# Designing a minibinder for a bacterial methyltransferase domain-containing protein

The binder covers a surface of helices, strands and loops, where leucines, a valine and a tryptophan lie beside positively charged arginines and a lysine. This surface belongs to the target, a bacterial methyltransferase domain-containing protein. All structures and outcomes here are computed, with no experimental measurements.

Target sequence: MKTQIAFLREFLRNPGAVGAIAPSSPSLAREMVRQAGVLQARTIVEFGPGTGAFTREIVKQAVPEARFLAIERNPTLARILQQELPSVRVCHDSVENLGAILHREGIGQVDCILSGLPWAAFSEQLQDRLLEEACRNLAPRGRFVTFAYLQGLLLPAGRRFARKIRRKFAHTEKSPVVWRNLPPAFVYRCQR

Starting binder, 64 residues: DDDDDDDEKEREKREEIRKELKKFGVKNKEKLEKLVEVFFEIDFNFSYDKTDFKFMLAFLLLFL

Backbone model:
């Protein structure tokens, strides 16, 4: 108990460390996939898969006919993930180039986007660029999902991001808190 | 028109949250208002999430 509390306090003091590469629990991965509607999606994009926690759950639940593309900027993580999951198309590129990536892959608009990126740690200008790129490439009623740590809302950056996505998308909802995750997290579900 | 209606709905939501926090003994005004904003920003729904409210409050108080 005390060790977990001390660990959480360090996360608040170092927001970048919290959002760097979160080894996400299976519970958070399942909630992300559920909120995104992966089971019904024909085209799926993942932003920042990292070590592949959400990636593996997407593969598990996507229909075999679905087109699934993961975009990873870190070349080492992209290579490792591609080796571990040969059936997944892993693009070593920046999410800023989503439109160009989709064009090269022969994909039009995307049914759902799942993001593991540390949004609250980004500058507001980067948030705007990435959210615009995501929204522009979603199909009508397509879903964008990302998670947030519960305690992050105690920080102004976390609250500012929450307000930004509520204004950017036609509909925004949150999931119940995933208490089986450390630290506890919830999922924003945003719909075009 | 929609802006005025939205402002009233937001004020009512914050007041609902404030009342619930006071019921659980949050008396410090600075802590109270910070928690109001947390629950407001996640659009907390007291109809579905009453058990979650208690756990969320206990967790957040560790940092305040």

The binder meets the target mainly through its second and third helices. Each design mutates the baseline, the best binder so far, and is compared with it. Mutations are always in the binder, and residues numbered above 64 are always the target's.

1. Problem: Glu41 forms salt bridges with target Arg163 and Arg166, while Phe59 nestles among target Leu8, Leu150, Gln151, Trp179 and Pro184. Which way do Glu41 to Gln and Phe59 to Glu shift affinity? Solution: Downward, by prediction, so the baseline stays. No reliable bound structure emerges. Losing salt bridges and putting a charge among nonpolar groups could each be costly.

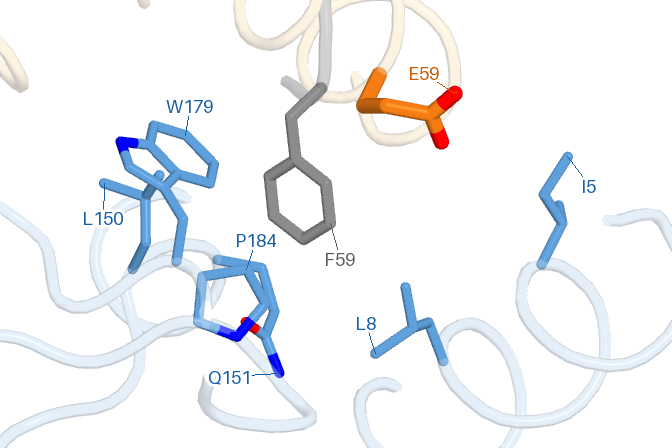
Phe59 to Glu, overlaid on the earlier pose near target Leu150, Trp179 and Pro184, with the old side chain gray, the new orange and target residues blue. These views use one predicted model apiece and draw its polar contacts as dashes; the text follows the consensus of the predictions, so the two can differ.

2. Problem: Lys34, in helix 2, has no lasting target contact. Should you prioritize Lys34 to Val? Solution: Yes, predicted binding rises greatly, and this becomes the baseline. Val34 only grazes target Leu154 and Arg159, which seems too little to explain the gain. Removing a positive charge near Arg159 may also help.

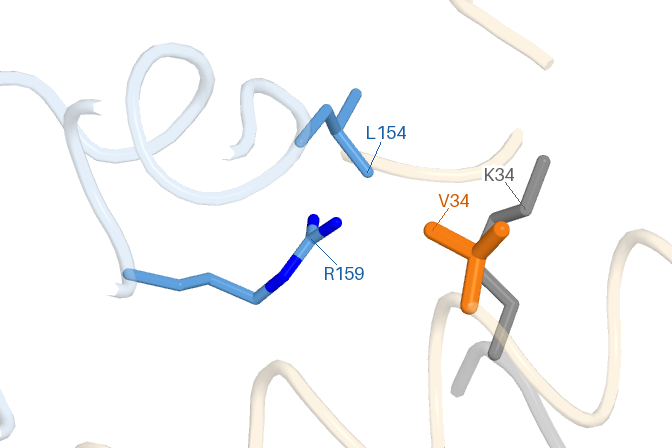
Lys34 to Val, with target Leu154 and Arg159.

3. Problem: In helix 3, Asp52 forms a salt bridge with target Lys174 and hydrogen bonds with Trp179 and the Val177 backbone, while Phe55 rests on Trp179. How does a design with Asp52 to Glu and Phe55 to Arg bind? Solution: More tightly, as modelled, and both mutations are kept. The same contacts persist, leaving the gain unexplained. The longer glutamate may reach its partners more comfortably, or arginine may form a cation–pi interaction with the tryptophan.

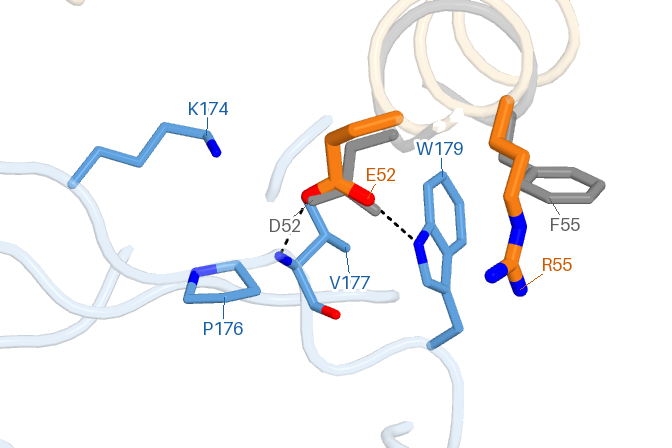
Asp52 to Glu and Phe55 to Arg, with target Lys174, Val177 and Trp179.

4. Problem: Glu41 pairs with target Arg163 and Arg166, and Phe59 sits in the pocket around Leu150, Trp179 and Pro184. Where do Glu41 to Tyr and Phe59 to Trp move affinity? Solution: Predicted affinity drops sharply, and neither is kept. Tyr41 hydrogen-bonds to Arg163 and Trp59 to Gln151, but the salt bridges at 41 are gone. The lost charge, the bulkier ring or both may be responsible.

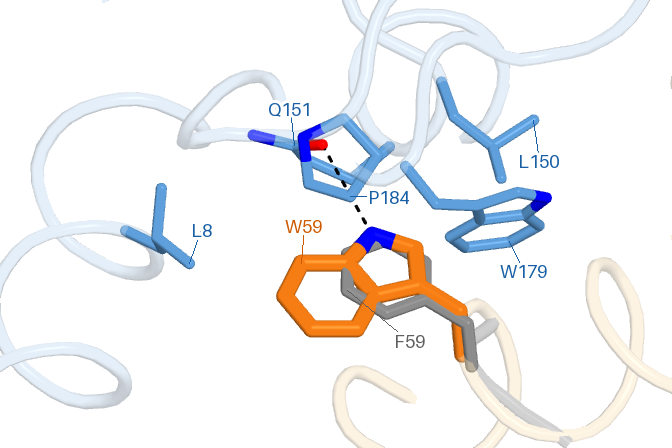
Phe59 to Trp, with target Leu150, Gln151, Trp179 and Pro184.

5. Problem: Neither Glu33 in helix 2 nor Phe46 in the following loop consistently touches the target. Do Glu33 to Asn and Phe46 to Pro deserve priority? Solution: Yes, computed binding improves, and both join the baseline. Neither new residue holds a target contact, so the cause is unclear. Proline might stiffen the loop between the binding helices.

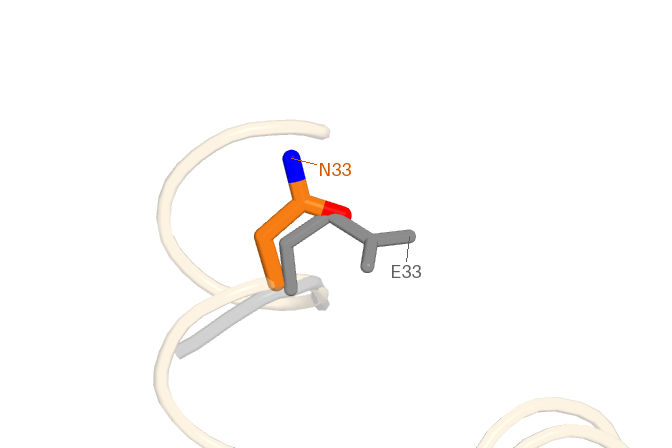
Glu33 to Asn, with no target residue near enough to draw.

6. Problem: Asp2, in helix 1, has no stable target partner, whereas Met56, in helix 3, lies against Leu150, Lys174, Val177 and Trp179. How does binding compare after Asp2 to Glu and Met56 to Ile? Solution: It is predicted to be weaker, and the baseline stands. Ile56 misses Lys174, and binder Glu52 loses its salt bridge to that lysine. A shorter, branched side chain may fit these surroundings less well than flexible methionine.

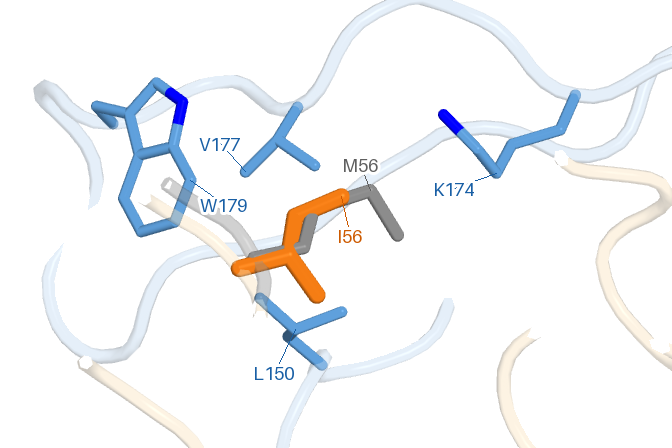
Met56 to Ile, with target Leu150, Lys174, Val177 and Trp179.

7. Problem: In helix 2, Glu37 brushes target Arg159, and Val38 sits against Leu153 and Leu154. Which way do Glu37 to Arg and Val38 to Ala push affinity? Solution: Downward in the prediction, so both are dropped. Arg37 puts a positive charge near Arg159, Ala38 no longer reaches Leu154, and binder Glu52 and Met56 lose contacts with Trp179. Repulsion and poorer packing are both plausible causes.

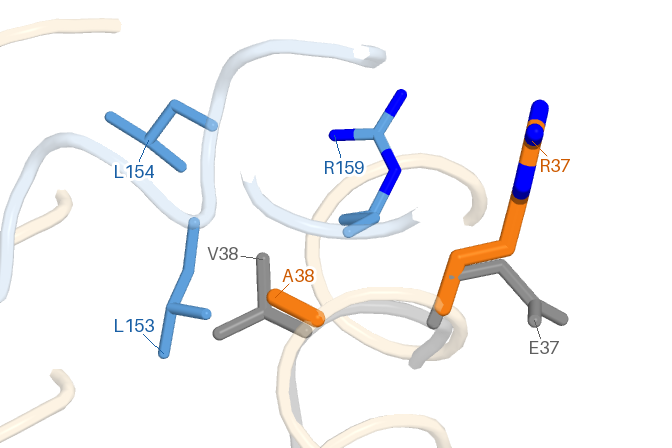
Val38 to Ala and Glu37 to Arg, with target Leu153, Leu154 and Arg159.

8. Problem: Arg14, in helix 1, makes no regular target contact, and Glu37 lightly touches Arg159. Would you prioritize Arg14 to Lys with Glu37 to Arg? Solution: No, predicted binding falls, and the baseline stays. Lys14 finds no partner, while Arg37 just reaches Arg159. The contacts reveal little, though the charge reversal is the likelier cause.

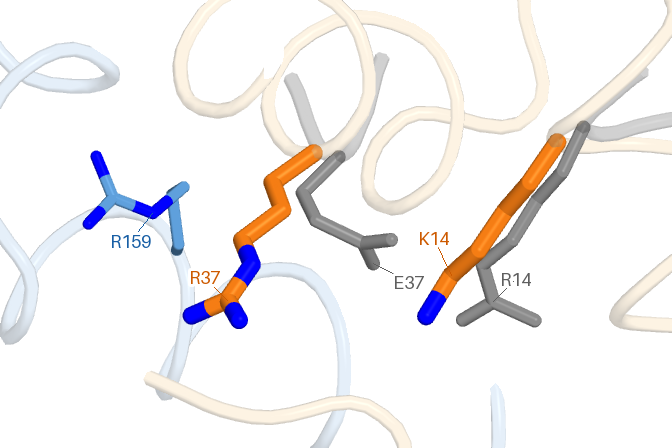
Glu37 to Arg and Arg14 to Lys, with target Arg159.

9. Problem: Ile42, in helix 2, leans on target Leu153 and Lys174, and Asp2 has no partner. How does a design with Asp2 to Glu and Ile42 to Leu bind? Solution: About like the baseline, by prediction, so it is not adopted. Leu42 meets Leu150, Leu153 and Phe186, while binder Glu52 loses its bonds to Lys174 and the Val177 backbone. Gains and losses may cancel.

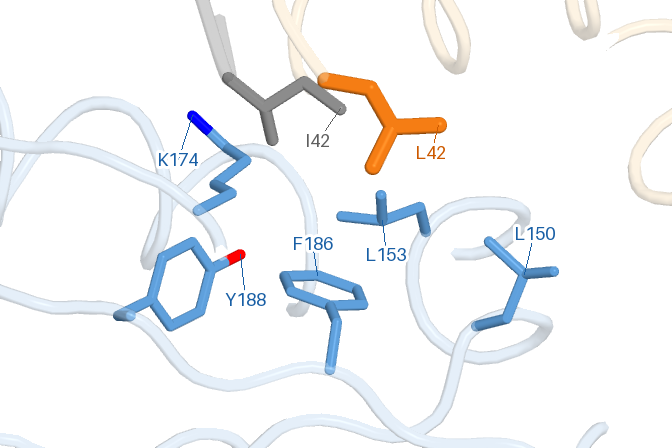
Ile42 to Leu, with target Leu150, Leu153, Lys174 and Phe186.

10. Problem: Glu37 makes only glancing contact with target Arg159. What does Glu37 to Arg alone do to affinity? Solution: Predicted affinity drops, and Glu37 stays. Arg37 lies close to Arg159, suggesting repulsion. Charges act over a distance, so even a residue at the edge of an interface can matter.

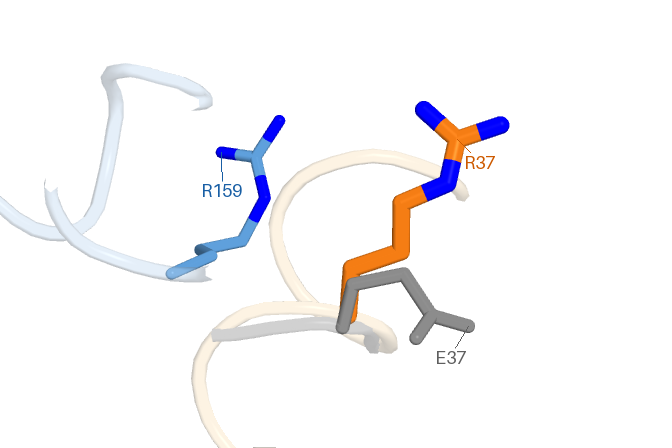
Glu37 to Arg, with target Arg159.

11. Problem: Val38 covers target Leu153 and Leu154, and Met56 touches Leu150, Lys174, Val177 and Trp179. Should Val38 to Ala with Met56 to Ile be a priority? Solution: No, modelled binding falls, and neither is kept. Ala38 gives up Leu154, Ile56 gives up Lys174, and the binder's Glu52 salt bridge disappears. Shorter side chains probably fill the interface less well, though their shares cannot be separated.

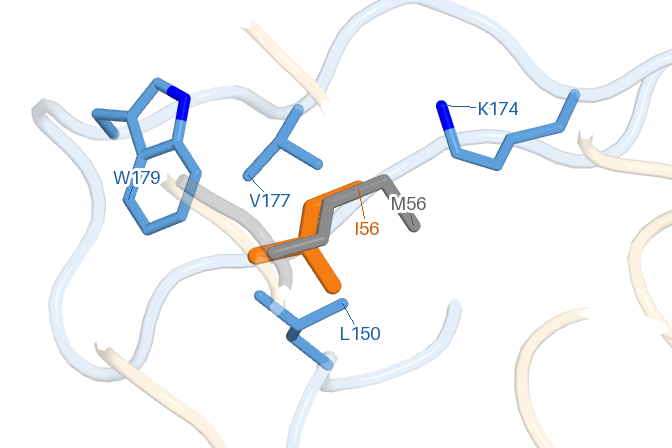
Met56 to Ile, with target Leu150, Lys174, Val177 and Trp179.

12. Problem: In helix 2, Phe40 skims target Arg166, and Ile42 contacts Leu153 and Lys174. How does binding compare after Phe40 to Tyr and Ile42 to Leu? Solution: It is expected to be much the same, and the baseline remains. Tyr40 has no lasting target contact, so its hydroxyl apparently adds little. Leu42 again trades Lys174 for Leu150 and Phe186.

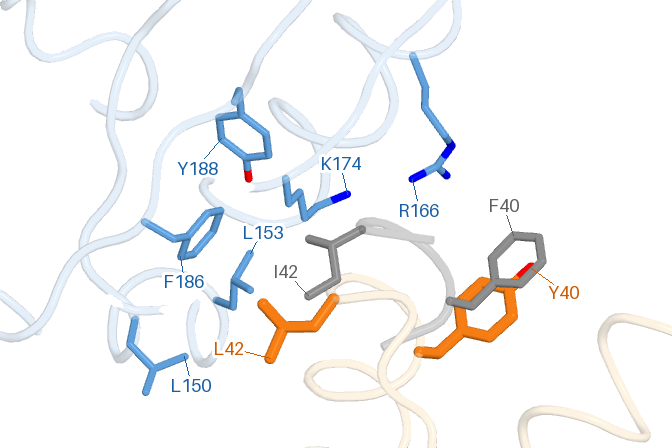
Ile42 to Leu and Phe40 to Tyr, with target Leu150, Leu153, Arg166 and Phe186.

13. Problem: In helix 3, Arg55 rests on target Trp179, and Phe63 on target Leu12, Gln151 and Leu154. In which direction do Arg55 to Gln and Phe63 to Tyr shift affinity? Solution: Downward, as computed, so both are discarded. The new residues keep those partners and Tyr63 adds target Pro15, but binder Glu52 loses its hydrogen bond to Trp179 and its packing against Val177. Removing the cation beside Trp179 or placing a hydroxyl among leucines could explain the decline.

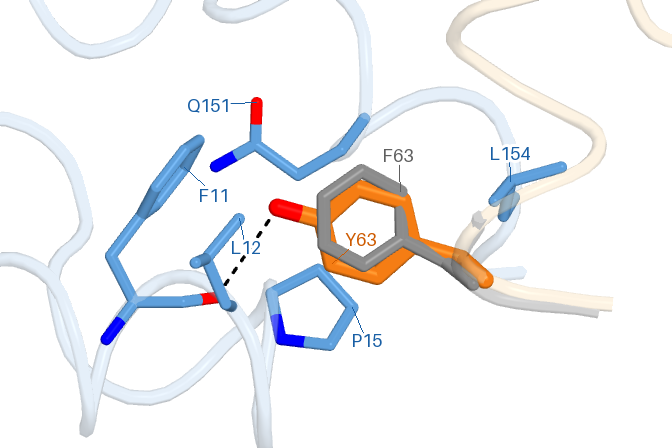
Phe63 to Tyr, with target Leu12, Pro15, Gln151 and Leu154.

14. Problem: Ile42 touches target Leu153 and Lys174, and Met56 spans Leu150, Lys174, Val177 and Trp179. Is there reason to prioritize Ile42 to Leu with Met56 to Ile? Solution: No particular reason; predicted binding is about unchanged, and the baseline stays. Both positions lose Lys174, as does binder Glu52, while Leu42 gains Leu150 and Phe186. That packing may compensate for Ile56, whose effect appears to depend on its neighbors.

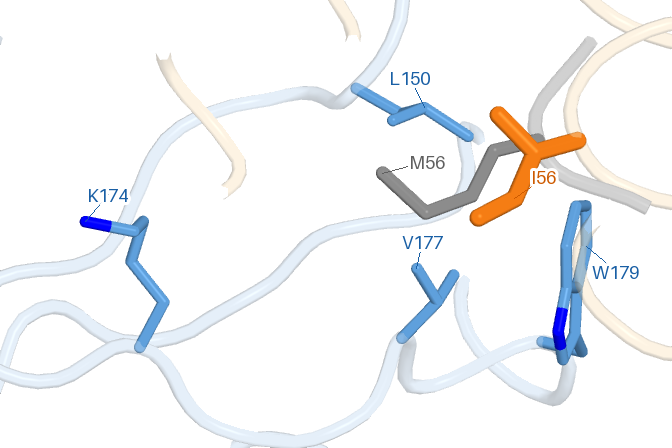
Met56 to Ile, with target Leu150, Lys174, Val177 and Trp179.

15. Problem: Asp2, near the binder's amino terminus, holds no target contact. How does a design with only Asp2 to Glu bind? Solution: Much like the baseline in the prediction, so Asp2 stays. Glu2 keeps the charge and also lacks a partner. This points to Met56 to Ile as the cause of the decline in design 6.

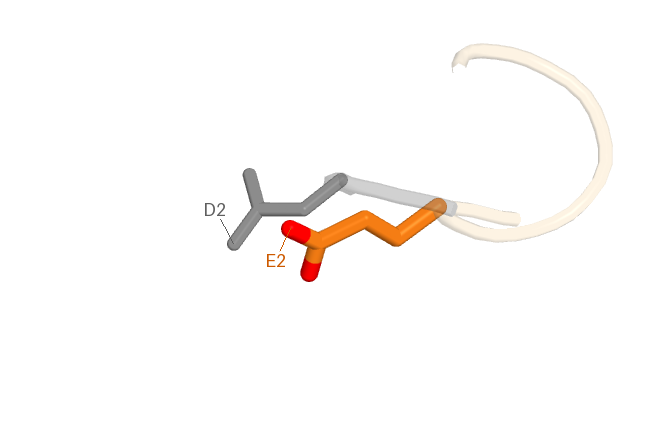
Asp2 to Glu, with no target residue near enough to draw.

16. Problem: Arg55 lies on target Trp179, and Phe59 fits among Leu150, Gln151, Trp179 and Pro184. Which way do Arg55 to Phe and Phe59 to Trp move affinity? Solution: Steeply downward, by prediction, and neither is kept. Phe55 adds target Phe11, while Trp59 leaves Leu150 and Trp179 for target Leu8, Leu182 and Pro183. The binder shifts, and its Glu41 loses the salt bridge to Arg163. Both designs containing Trp59 fare much worse, suggesting an oversized ring, although neither tests it alone.

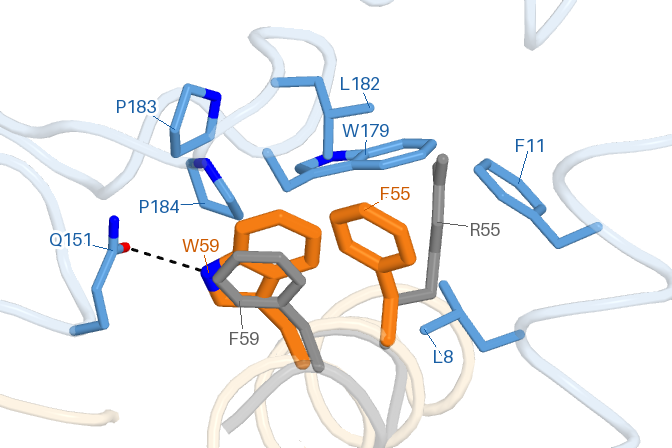
Phe59 to Trp and Arg55 to Phe, with the old binder overlaid on the new pose near target Phe11, Gln151, Trp179 and Pro184.

17. Problem: Loop residue Phe44 grazes target Lys174, and Met56 lies among Leu150, Lys174, Val177 and Trp179. Should you prioritize Phe44 to Met with Met56 to Phe? Solution: No, predicted binding falls greatly, and the baseline holds. The bound structure is too uncertain to assign contacts. A rigid ring may not fit where methionine bends, but the loop mutation could also contribute.

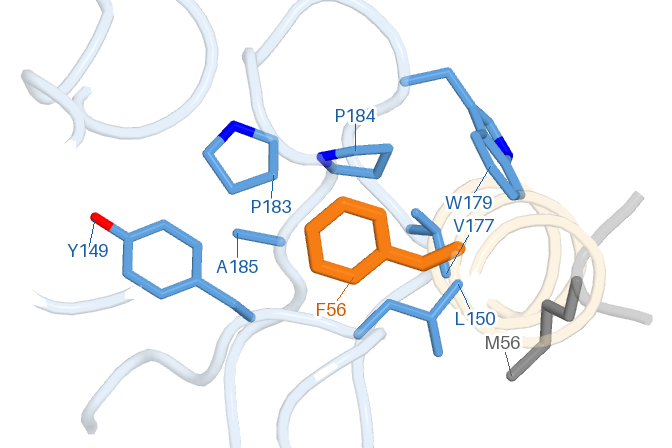
Met56 to Phe, overlaid on the earlier pose near target Tyr149, Leu150, Val177 and Trp179.

18. Problem: Ile42 sits against target Leu153 and Lys174. How does binding compare with Ile42 to Leu alone? Solution: It is predicted to be about the same, so Ile42 stays. Leu42 contacts Leu150, Leu153 and Phe186, and binder Glu41 moves a backbone hydrogen bond from Arg166 to Lys174. Binder Glu52 gains packing against Trp179 but loses its bonds to Lys174 and Val177. The exchange appears roughly even.

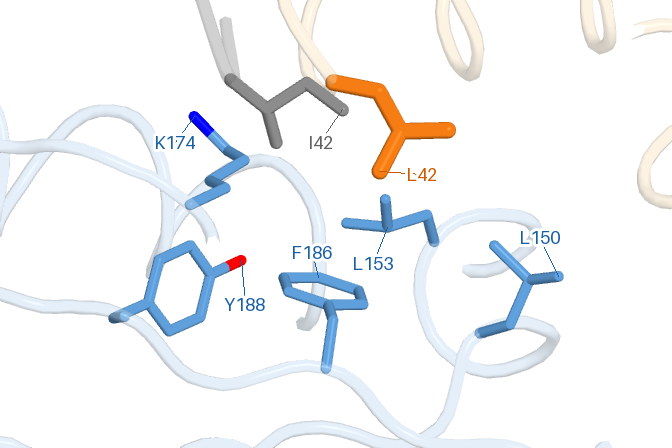
Ile42 to Leu, with target Leu150, Leu153, Lys174 and Phe186.

The best binder overall is design 5, which carries Glu33 to Asn, Lys34 to Val, Phe46 to Pro, Asp52 to Glu and Phe55 to Arg. It is predicted to bind far better than the starting binder, and its interface is modelled with confidence.

Final sequence: DDDDDDDEKEREKREEIRKELKKFGVKNKEKLNVLVEVFFEIDFNPSYDKTEFKRMLAFLLLFL

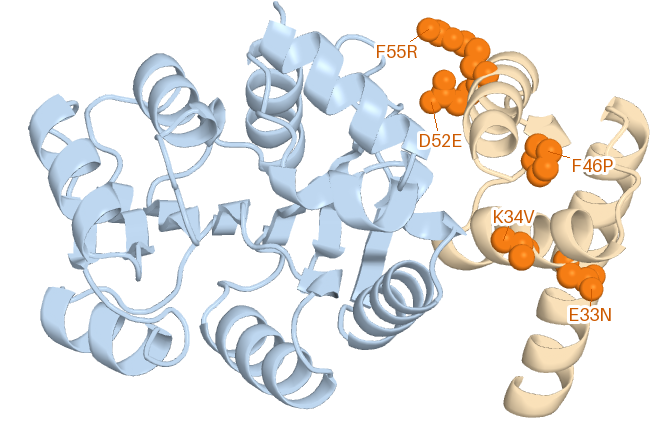
The whole final complex, with the target pale blue, the binder pale orange and side chains that differ from the start as orange spheres.

For this target, the predictions favor a nonpolar center of well-fitted side chains. Binder Val38, Ile42, Leu60, Phe63 and Leu64 cover the patch formed by target Leu150, Leu153 and Leu154, while Met56 and Phe59 reach both Leu150 and Trp179. Around that center, they favor glutamate at 41 facing Arg163 and Arg166, and Glu52 together with Arg55 near Lys174 and Trp179. Valine in place of lysine at 34 gives the clearest predicted gain, and Asn33 with Pro46 helps as a pair. Leucine serves about as well as isoleucine at 42.

The predictions argue against positive charge at binder positions 34 and 37, near target Arg159. On the less certain evidence of paired mutations, they also disfavor alanine at 38, loss of the acid at 41, phenylalanine at 56, glutamate or tryptophan at 59, and Gln55 combined with Tyr63. Isoleucine at 56 appears tolerated only alongside Leu42.